User: How does this antibody Fv sit on its target, a bacterial DUF2442 domain-containing protein?

Target: MLRPTAISVTVQKDYTLKVIFNNGETKIFDVKPYIKGSWYSRLKDFSYFSLAKADGFTVIWPDGQDICPDELYYNSVPV

Starting design: VH: QVQLVQSGAEVKKPGASVKVSCKAFGYYFLYYYIHWVRQAPGQGLEWVGWIGPYSGRTNYAQKFQGRVTMTRDTSISTAYMELSRLRSDDTAVYYCARGRPPFSELDIWGQGTMVTVSS VL: DIQMTQSPSSVSASVGDRVTIACRASESIEDELNWYQQRPGKAPQLLIYAASSLKSGVPSRFSGSGSGTDFTLTINSLQPEDFATYYCQQYYDQSPTFGGGTKLEIK

A model of the two together, with the target as the first chain:
Amino acid sequence: MLRPTAISVTVQKDYTLKVIFNNGETKIFDVKPYIKGSWYSRLKDFSYFSLAKADGFTVIWPDGQDICPDELYYNSVPV
Amino acid sequence: QVQLVQSGAEVKKPGASVKVSCKAFGYYFLYYYIHWVRQAPGQGLEWVGWIGPYSGRTNYAQKFQGRVTMTRDTSISTAYMELSRLRSDDTAVYYCARGRPPFSELDIWGQGTMVTVSS
Amino acid sequence: DIQMTQSPSSVSASVGDRVTIACRASESIEDELNWYQQRPGKAPQLLIYAASSLKSGVPSRFSGSGSGTDFTLTINSLQPEDFATYYCQQYYDQSPTFGGGTKLEIK
Repeated sequence: MLRPTAISVTVQKDYTLKVIFNNGETKIFDVKPYIKGSWYSRLKDFSYFSLAKADGFTVIWPDGQDICPDELYYNSVPV
Repeated sequence: QVQLVQSGAEVKKPGASVKVSCKAFGYYFLYYYIHWVRQAPGQGLEWVGWIGPYSGRTNYAQKFQGRVTMTRDTSISTAYMELSRLRSDDTAVYYCARGRPPFSELDIWGQGTMVTVSS
Repeated sequence: DIQMTQSPSSVSASVGDRVTIACRASESIEDELNWYQQRPGKAPQLLIYAASSLKSGVPSRFSGSGSGTDFTLTINSLQPEDFATYYCQQYYDQSPTFGGGTKLEIK
């Protein structure tokens, strides 16, 4: 069985994501440690960061930045 | 155990194509990118490209643009690299390795596939 | 592409020695650098990620340091199993590149 996948996301001003997973859990994921390198540093712009969407598998941004589902689920904390 | 198992050695003539497979075991294939890295005899490591197995998105080193195609079959957890218009300096061991976005730390490597291009 | 230059290309050392291997990037890559060990006839294995973080199971005699453009891998108290080739690799952009390698040989 695949691990839980993201079905919706709410962006928060402190660069965290409130993620609802397909198993019914809601967890808070801190994106700040992942905003590194030339590709992911684009997330530093909050206007861009706020365009995050859940695609039913993970969280993605318009230019194609994504996060491994294991990172998203296991490195987030329950609300 | 987490491992990547590659197809066997290939001998090709110049101008031909080769397709190498990389089958994943022991982890969720869709979650991790597959990178391809080659090593000519006695030489260093050279990155060829990566594929994201969920989306099918690819990124190729500029040197290989137009000659390399990376694909996958998610139903059998297998990634493929096809290199066309082969020349003798494509002779190398081709490795697949997994990495997790947003990182490219390659923590699990296949055993390598020797591709020899000779007339 | 970001070019990675390793030095030296080879080094001879004895068991128990301290060895330092350098890697330089053509532009700043912050701390986005990995180190790999490759024993003869084997696939590479990850040693260090994010410039200085030791992969689980790697002996503490290995350490990495640096940021920006200049990075080092240090092996303290060299062991027989450490005679191998070492590669640095950047992942600052989505097109990783490797250094040319440093072959560590027994003196």

Advisor: All structures and outcomes here are predictions, not measurements, and real binding may differ. Numbering is sequential along each chain.

Heavy Y28, Y31, Y32 and Y33 in CDR-H1 cover a surface that includes target R3, F57, D66 and D70. In CDR-H3, heavy R100 pairs with target E71, while heavy P102 and F103 lean against target Y34. The light chain meets the target loop from K36 to W39.

User: Say whether heavy R57K + light E32D raises predicted binding.

Advisor: It doesn't; it lowers it. Heavy R57 hydrogen-bonds to the backbone of target G64, and light E32 forms a salt bridge with target K36. Both swaps keep the charge but shorten the reach, which may matter, though the variant cannot be placed reliably.

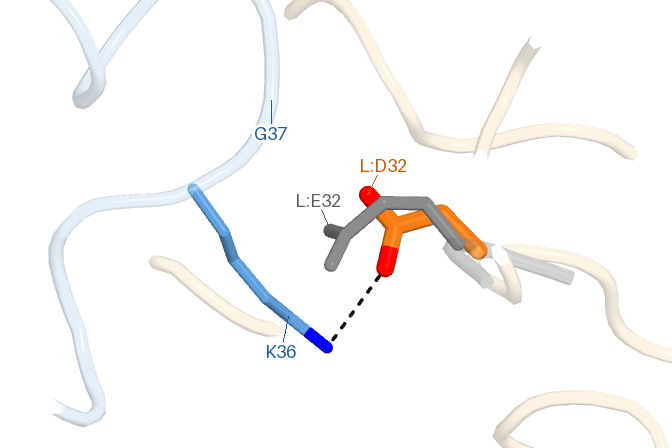
Light E32D near target K36 and G37, with the old side chain gray, the new one orange and target residues blue. These views use one predicted model apiece and draw its polar contacts as dashes; the text goes by what most predictions agree on, which may be fewer bonds.

User: Does heavy Y31D + heavy Y32I + heavy Y33F + light E32Q make a better or a worse predicted binder?

Advisor: A worse one, with an uncertain position. The tyrosines donate or accept hydrogen bonds at the target's R3 backbone, D70 and D66, respectively. Losing their hydroxyls could be costly, as could bringing an acid near target D70, but no swap is isolated.

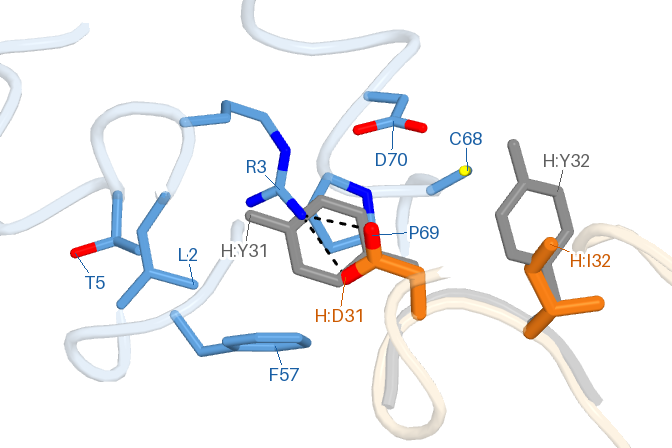
Heavy Y31D + heavy Y32I near target R3, F57, C68 and D70.

User: In the model, does heavy Y28T tighten or loosen the complex?

Advisor: It loosens the modelled complex. Heavy Y28 lies against target L2 and R3. Threonine is probably too small to cover them, although its own placement is unresolved.

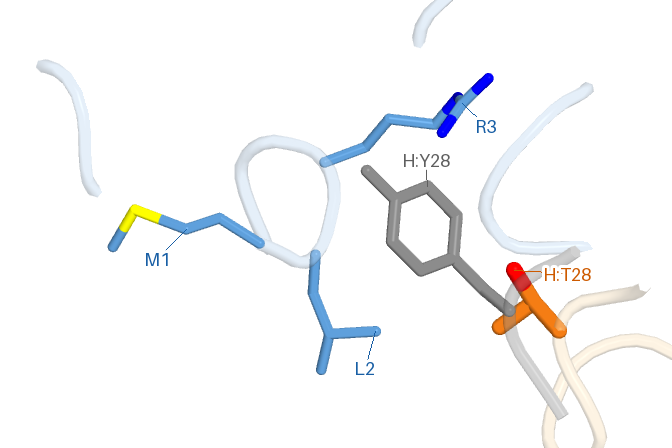
Heavy Y28T beside target M1, L2 and R3.

User: Does heavy Y28N + heavy P101Q + light Y91D + light S95D enhance binding?

Advisor: No, it reduces predicted binding, and no dependable arrangement emerges. The variant removes the heavy Y28 ring and alters heavy P101, whose backbone bonds to that of target C68. Neither light position has a steady target contact beforehand, but either swap could still contribute.

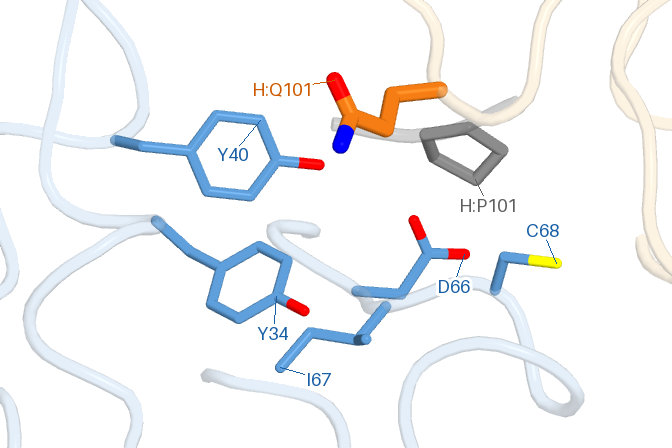
Heavy P101Q, laid onto the earlier design's pose, near target Y34, Y40 and C68.

User: Say whether heavy S55Y + heavy R100K raises binding.

Advisor: It does in the prediction, and this becomes the best design so far. Heavy S55 has no steady partner, whereas tyrosine hydrogen-bonds to target D55 and rests against target F57 and I60. Heavy K100 keeps arginine's contact with target C68 and salt bridge to E71. The added tyrosine contacts are a plausible cause, but the swaps are not separated.

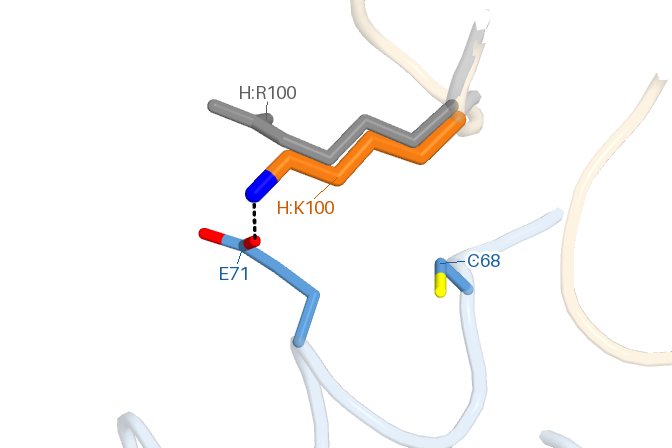
Heavy R100K beside target C68 and E71.

User: From there, does heavy Y31W + heavy F103R make a better or a worse binder?

Advisor: A far worse predicted binder, without a trustworthy pose. Heavy Y31 bonds to the target R3 backbone and nestles among target T5, F57, P69 and D70, where tryptophan may not fit. Arginine also replaces the ring that meets target Y34. Either could do the damage.

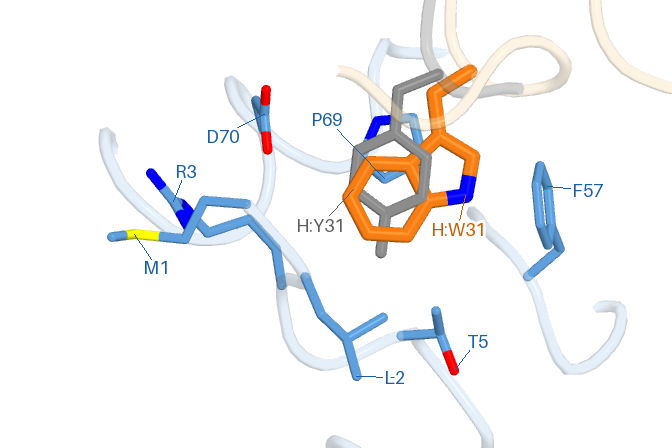
Heavy Y31W among target R3, T5, F57, P69 and D70.

User: Does heavy Y54F tighten or loosen the complex?

Advisor: Neither; the modelled complex is about as tight, so the swap is not kept. Both rings lie against target F57, suggesting that the hydroxyl adds little.

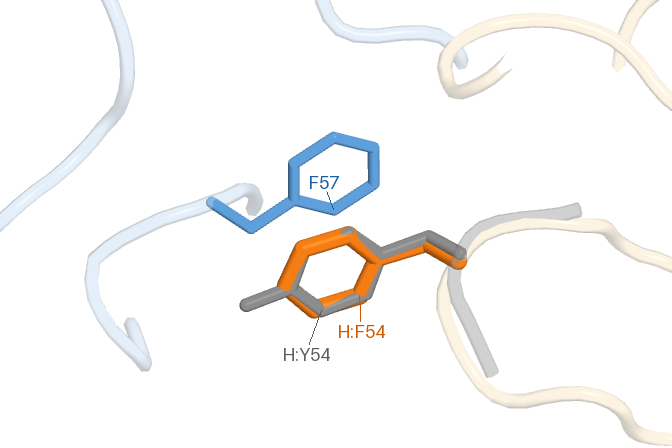
Heavy Y54F beside target F57.

User: Does heavy Y28L + heavy P102L enhance binding?

Advisor: No, predicted binding falls sharply. Heavy Y28 now bonds to the backbone of target M1 and R3, which a leucine side chain cannot do. Heavy P102 fits against target Y34 and Y40 and may also stiffen its loop. With the variant's position unclear, both explanations remain tentative.

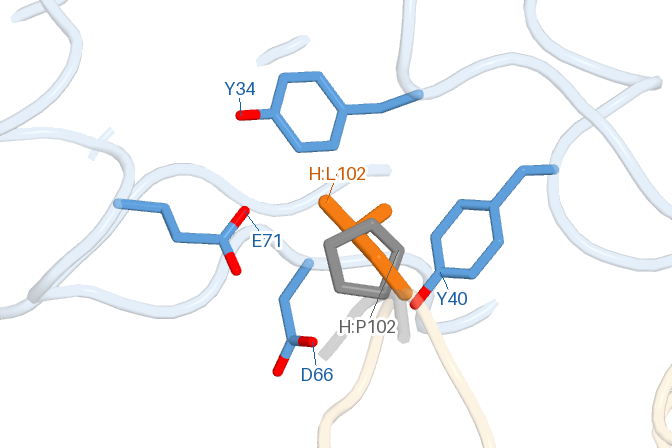
Heavy P102L near target Y34 and Y40.

User: Say whether light S95N raises binding.

Advisor: It doesn't; computed binding is essentially flat, and serine stays. Neither side chain engages the target steadily. Elsewhere, heavy Y55 loses contact with target F57 at no evident cost.

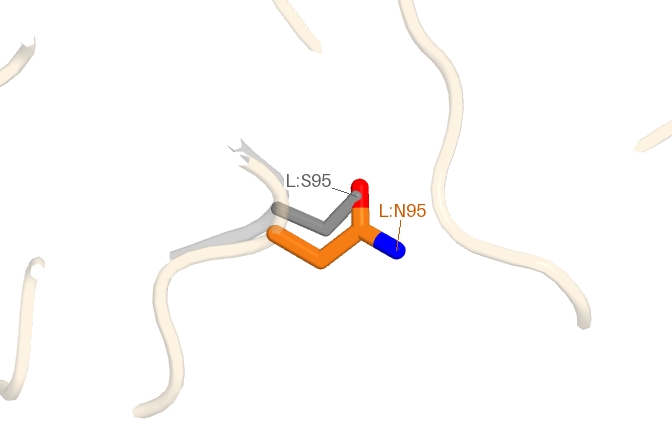
Light S95N, with no target residue close enough to draw.

User: Does light E32L make a better or a worse binder?

Advisor: A far better predicted binder, and the swap is carried forward. In the preceding design, light E32 touches target K36 but no longer forms its starting salt bridge. Leucine touches the same residue. It may suit lysine's hydrocarbon stem while avoiding a partly buried charge, though the contacts alone don't explain so large a gain.

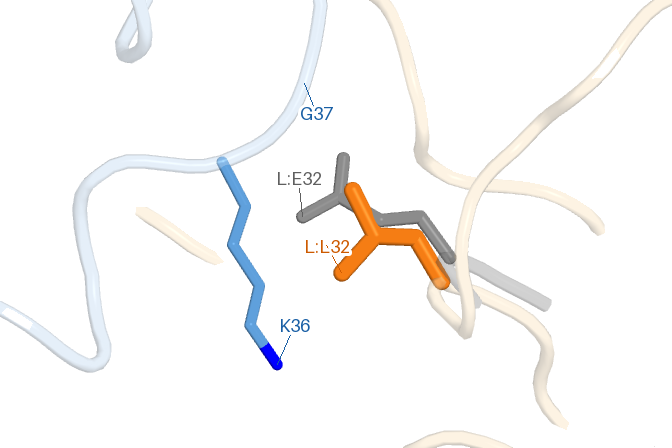
Light E32L beside target K36 and G37.

User: Does heavy Y54F + heavy P101H tighten or loosen the complex?

Advisor: It loosens the modelled complex. Heavy F54 still meets target F57. Histidine reaches target Y34 and hydrogen-bonds to E71, but gives up proline's contacts with target D66 and C68, including the backbone bond. Heavy Y31, Y55 and P102 also lose contact with target T5, I60 and Y34, respectively. These losses may outweigh the gains.

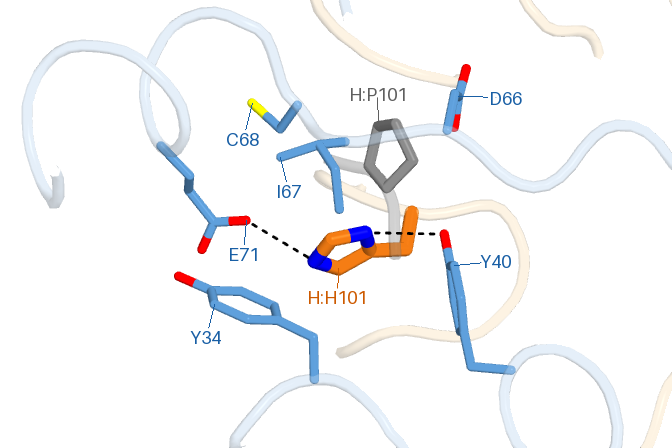
Heavy P101H among target Y34, D66, C68 and E71.

User: Does heavy F103Y enhance binding?

Advisor: No, expected binding is about the same, and the swap is set aside. Either ring rests on target Y34, and the hydroxyl finds no steady partner. Heavy Y31 slips from target T5.

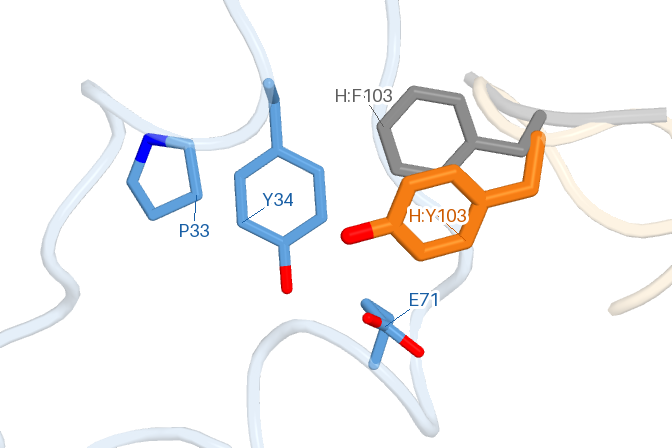
Heavy F103Y near target P33, Y34 and E71.

User: Say whether heavy Y28W + light E30D + light L32W + light Q94L raises binding.

Advisor: It doesn't; it greatly lowers predicted binding. Beforehand, heavy Y28 and light E30 bond to the target backbone at M1 and G37, while light L32 and Q94 touch target K36 and W39. The tryptophans may crowd their sites and aspartate may fall short, but the structure is too uncertain to tell.

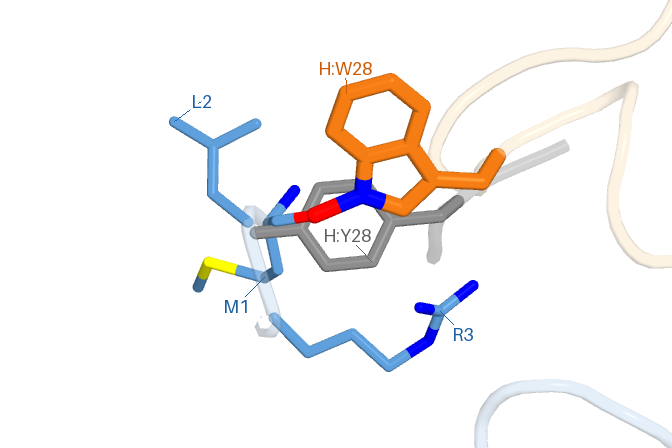
Heavy Y28W beside target M1, L2 and R3.

User: Does heavy L30D + heavy P101H + heavy F103Y + light D93S make a better or a worse binder?

Advisor: A better predicted binder, now the best design so far. Heavy H101 here lies against target Y34, Y40 and I67 while keeping a hydrogen bond to the C68 backbone. Heavy P102 and Y103 shift from target Y34 to W39, and heavy Y33 settles against target D66.

Heavy D30 only grazes target F57, which leucine covers, and light 93 remains marginal at target S38. Contacts with target T5 and I60 are lost. The reseated CDR-H3 may explain why histidine fares differently in this company, but credit belongs to the whole set.

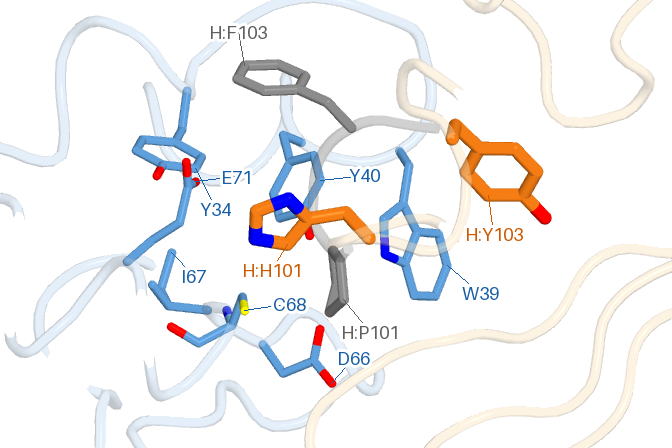
Heavy P101H + heavy F103Y among target Y34, W39, Y40, I67 and C68.

User: Does light K55Q tighten or loosen the complex?

Advisor: Neither; modelled binding is comparable, so lysine stays. This CDR-L2 position has no consistent target contact with either side chain.

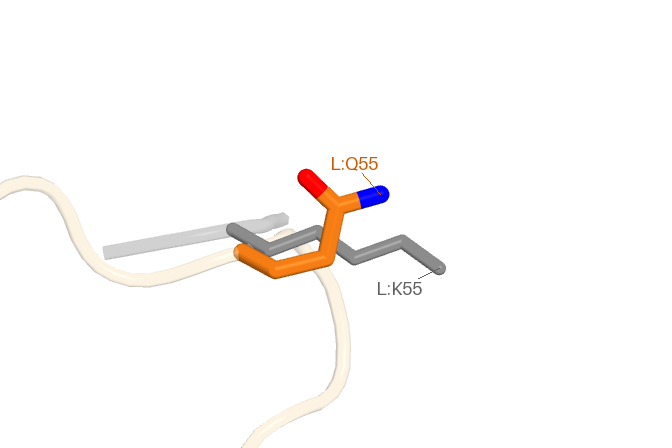
Light K55Q, with no target residue near enough to show.

User: Does light Y92T enhance binding?

Advisor: No, it strongly reduces predicted binding. Light Y92 lies over target G37, and its backbone hydrogen-bonds to target S38. Threonine holds none of this, and heavy H101 also loses target I67. The ring probably helps position the loop, so even backbone bonds can depend on a side chain.

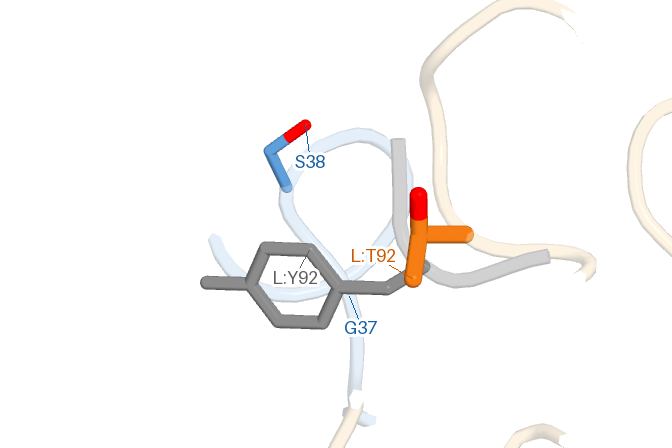
Light Y92T beside target G37 and S38.

User: Say whether heavy Y54F + light S95N raises binding.

Advisor: It does in the model, and both swaps are kept. Heavy F54 reaches target P69 as well as F57, while heavy Y31 leaves target F57. Light N95 still has no steady partner. A nonpolar ring plausibly suits that patch, but each swap alone is neutral in an earlier design, so the gain may depend on their pairing or the intervening changes.

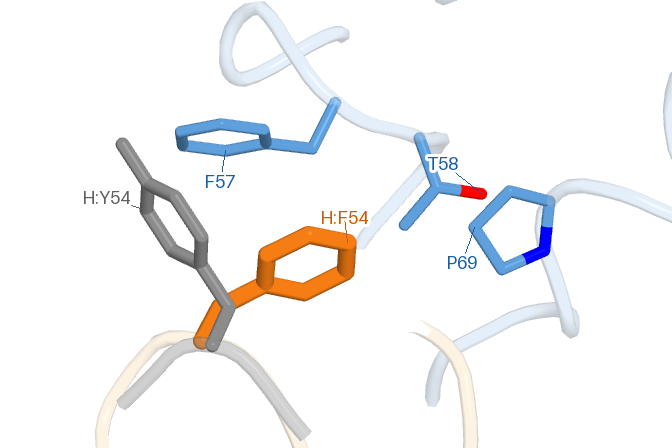
Heavy Y54F near target F57, T58 and P69.

User: Does heavy P53A + heavy P102W + heavy Y103D + light E30R make a better or a worse binder?

Advisor: A far worse predicted binder, which cannot be positioned with confidence. Heavy P53 only brushes target D66, but heavy P102 and Y103 both meet target W39, where added bulk or charge may fit poorly. Light E30R also puts a positive charge near target K36. Their separate effects are unknown.

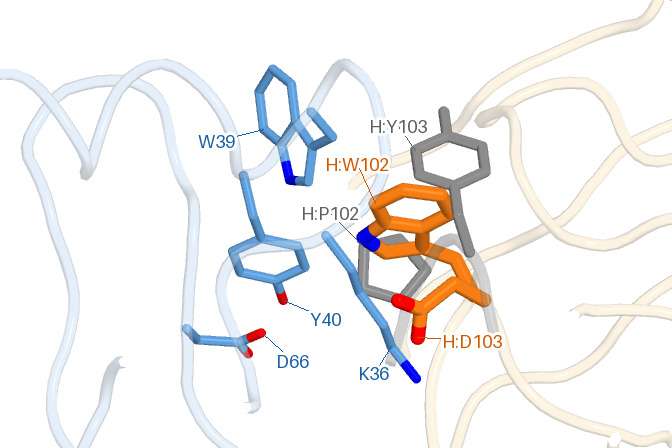
Heavy P102W + heavy Y103D near target K36, W39, Y40 and D66.

User: Which design is best overall?

Advisor: The one with heavy L30D + Y54F + S55Y + R100K + P101H + F103Y and light E32L + D93S + S95N. It is predicted to bind far better than the start, with a confidently modelled interface.

Its sequence: VH: QVQLVQSGAEVKKPGASVKVSCKAFGYYFDYYYIHWVRQAPGQGLEWVGWIGPFYGRTNYAQKFQGRVTMTRDTSISTAYMELSRLRSDDTAVYYCARGKHPYSELDIWGQGTMVTVSS VL: DIQMTQSPSSVSASVGDRVTIACRASESIEDLLNWYQQRPGKAPQLLIYAASSLKSGVPSRFSGSGSGTDFTLTINSLQPEDFATYYCQQYYSQNPTFGGGTKLEIK

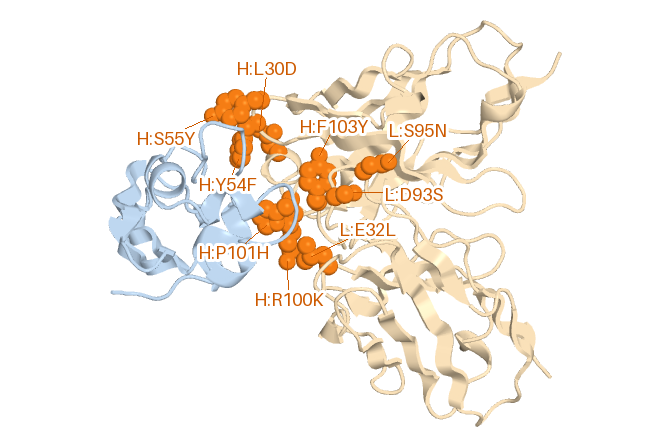
The final complex, with the target pale blue, the binder pale orange and side chains that differ from the start as orange spheres.

User: What does this target want from a binder?

Advisor: Along target D66 to E71, the predictions favor tyrosines at heavy 31 to 33, supplying rings and hydrogen bonds, and a positive charge at heavy 100 opposite target E71. Nearby, they favor an aromatic at heavy 54 against target F57 and P69, tyrosine at heavy 55 reaching target D55, and heavy R57 bonding to the target backbone.

Histidine at heavy 101 suits target Y34, Y40 and I67 in the setting that preserves its bond to target C68. Proline at heavy 102 and an aromatic at heavy 103 cover target W39. Around target K36, the preference is leucine at light 32, with acids at light 30 and 31, while light Y92 holds target G37 and S38.

Light L32 and Y92 have the strongest support from single swaps; most other preferences rest on combinations. The predictions argue against shrinking light Y92, or heavy Y28 while it engages the target's N-terminus, a contact absent from the final interface. More tentatively, they disfavor introducing tryptophan at established contacts or replacing interface rings with charged side chains.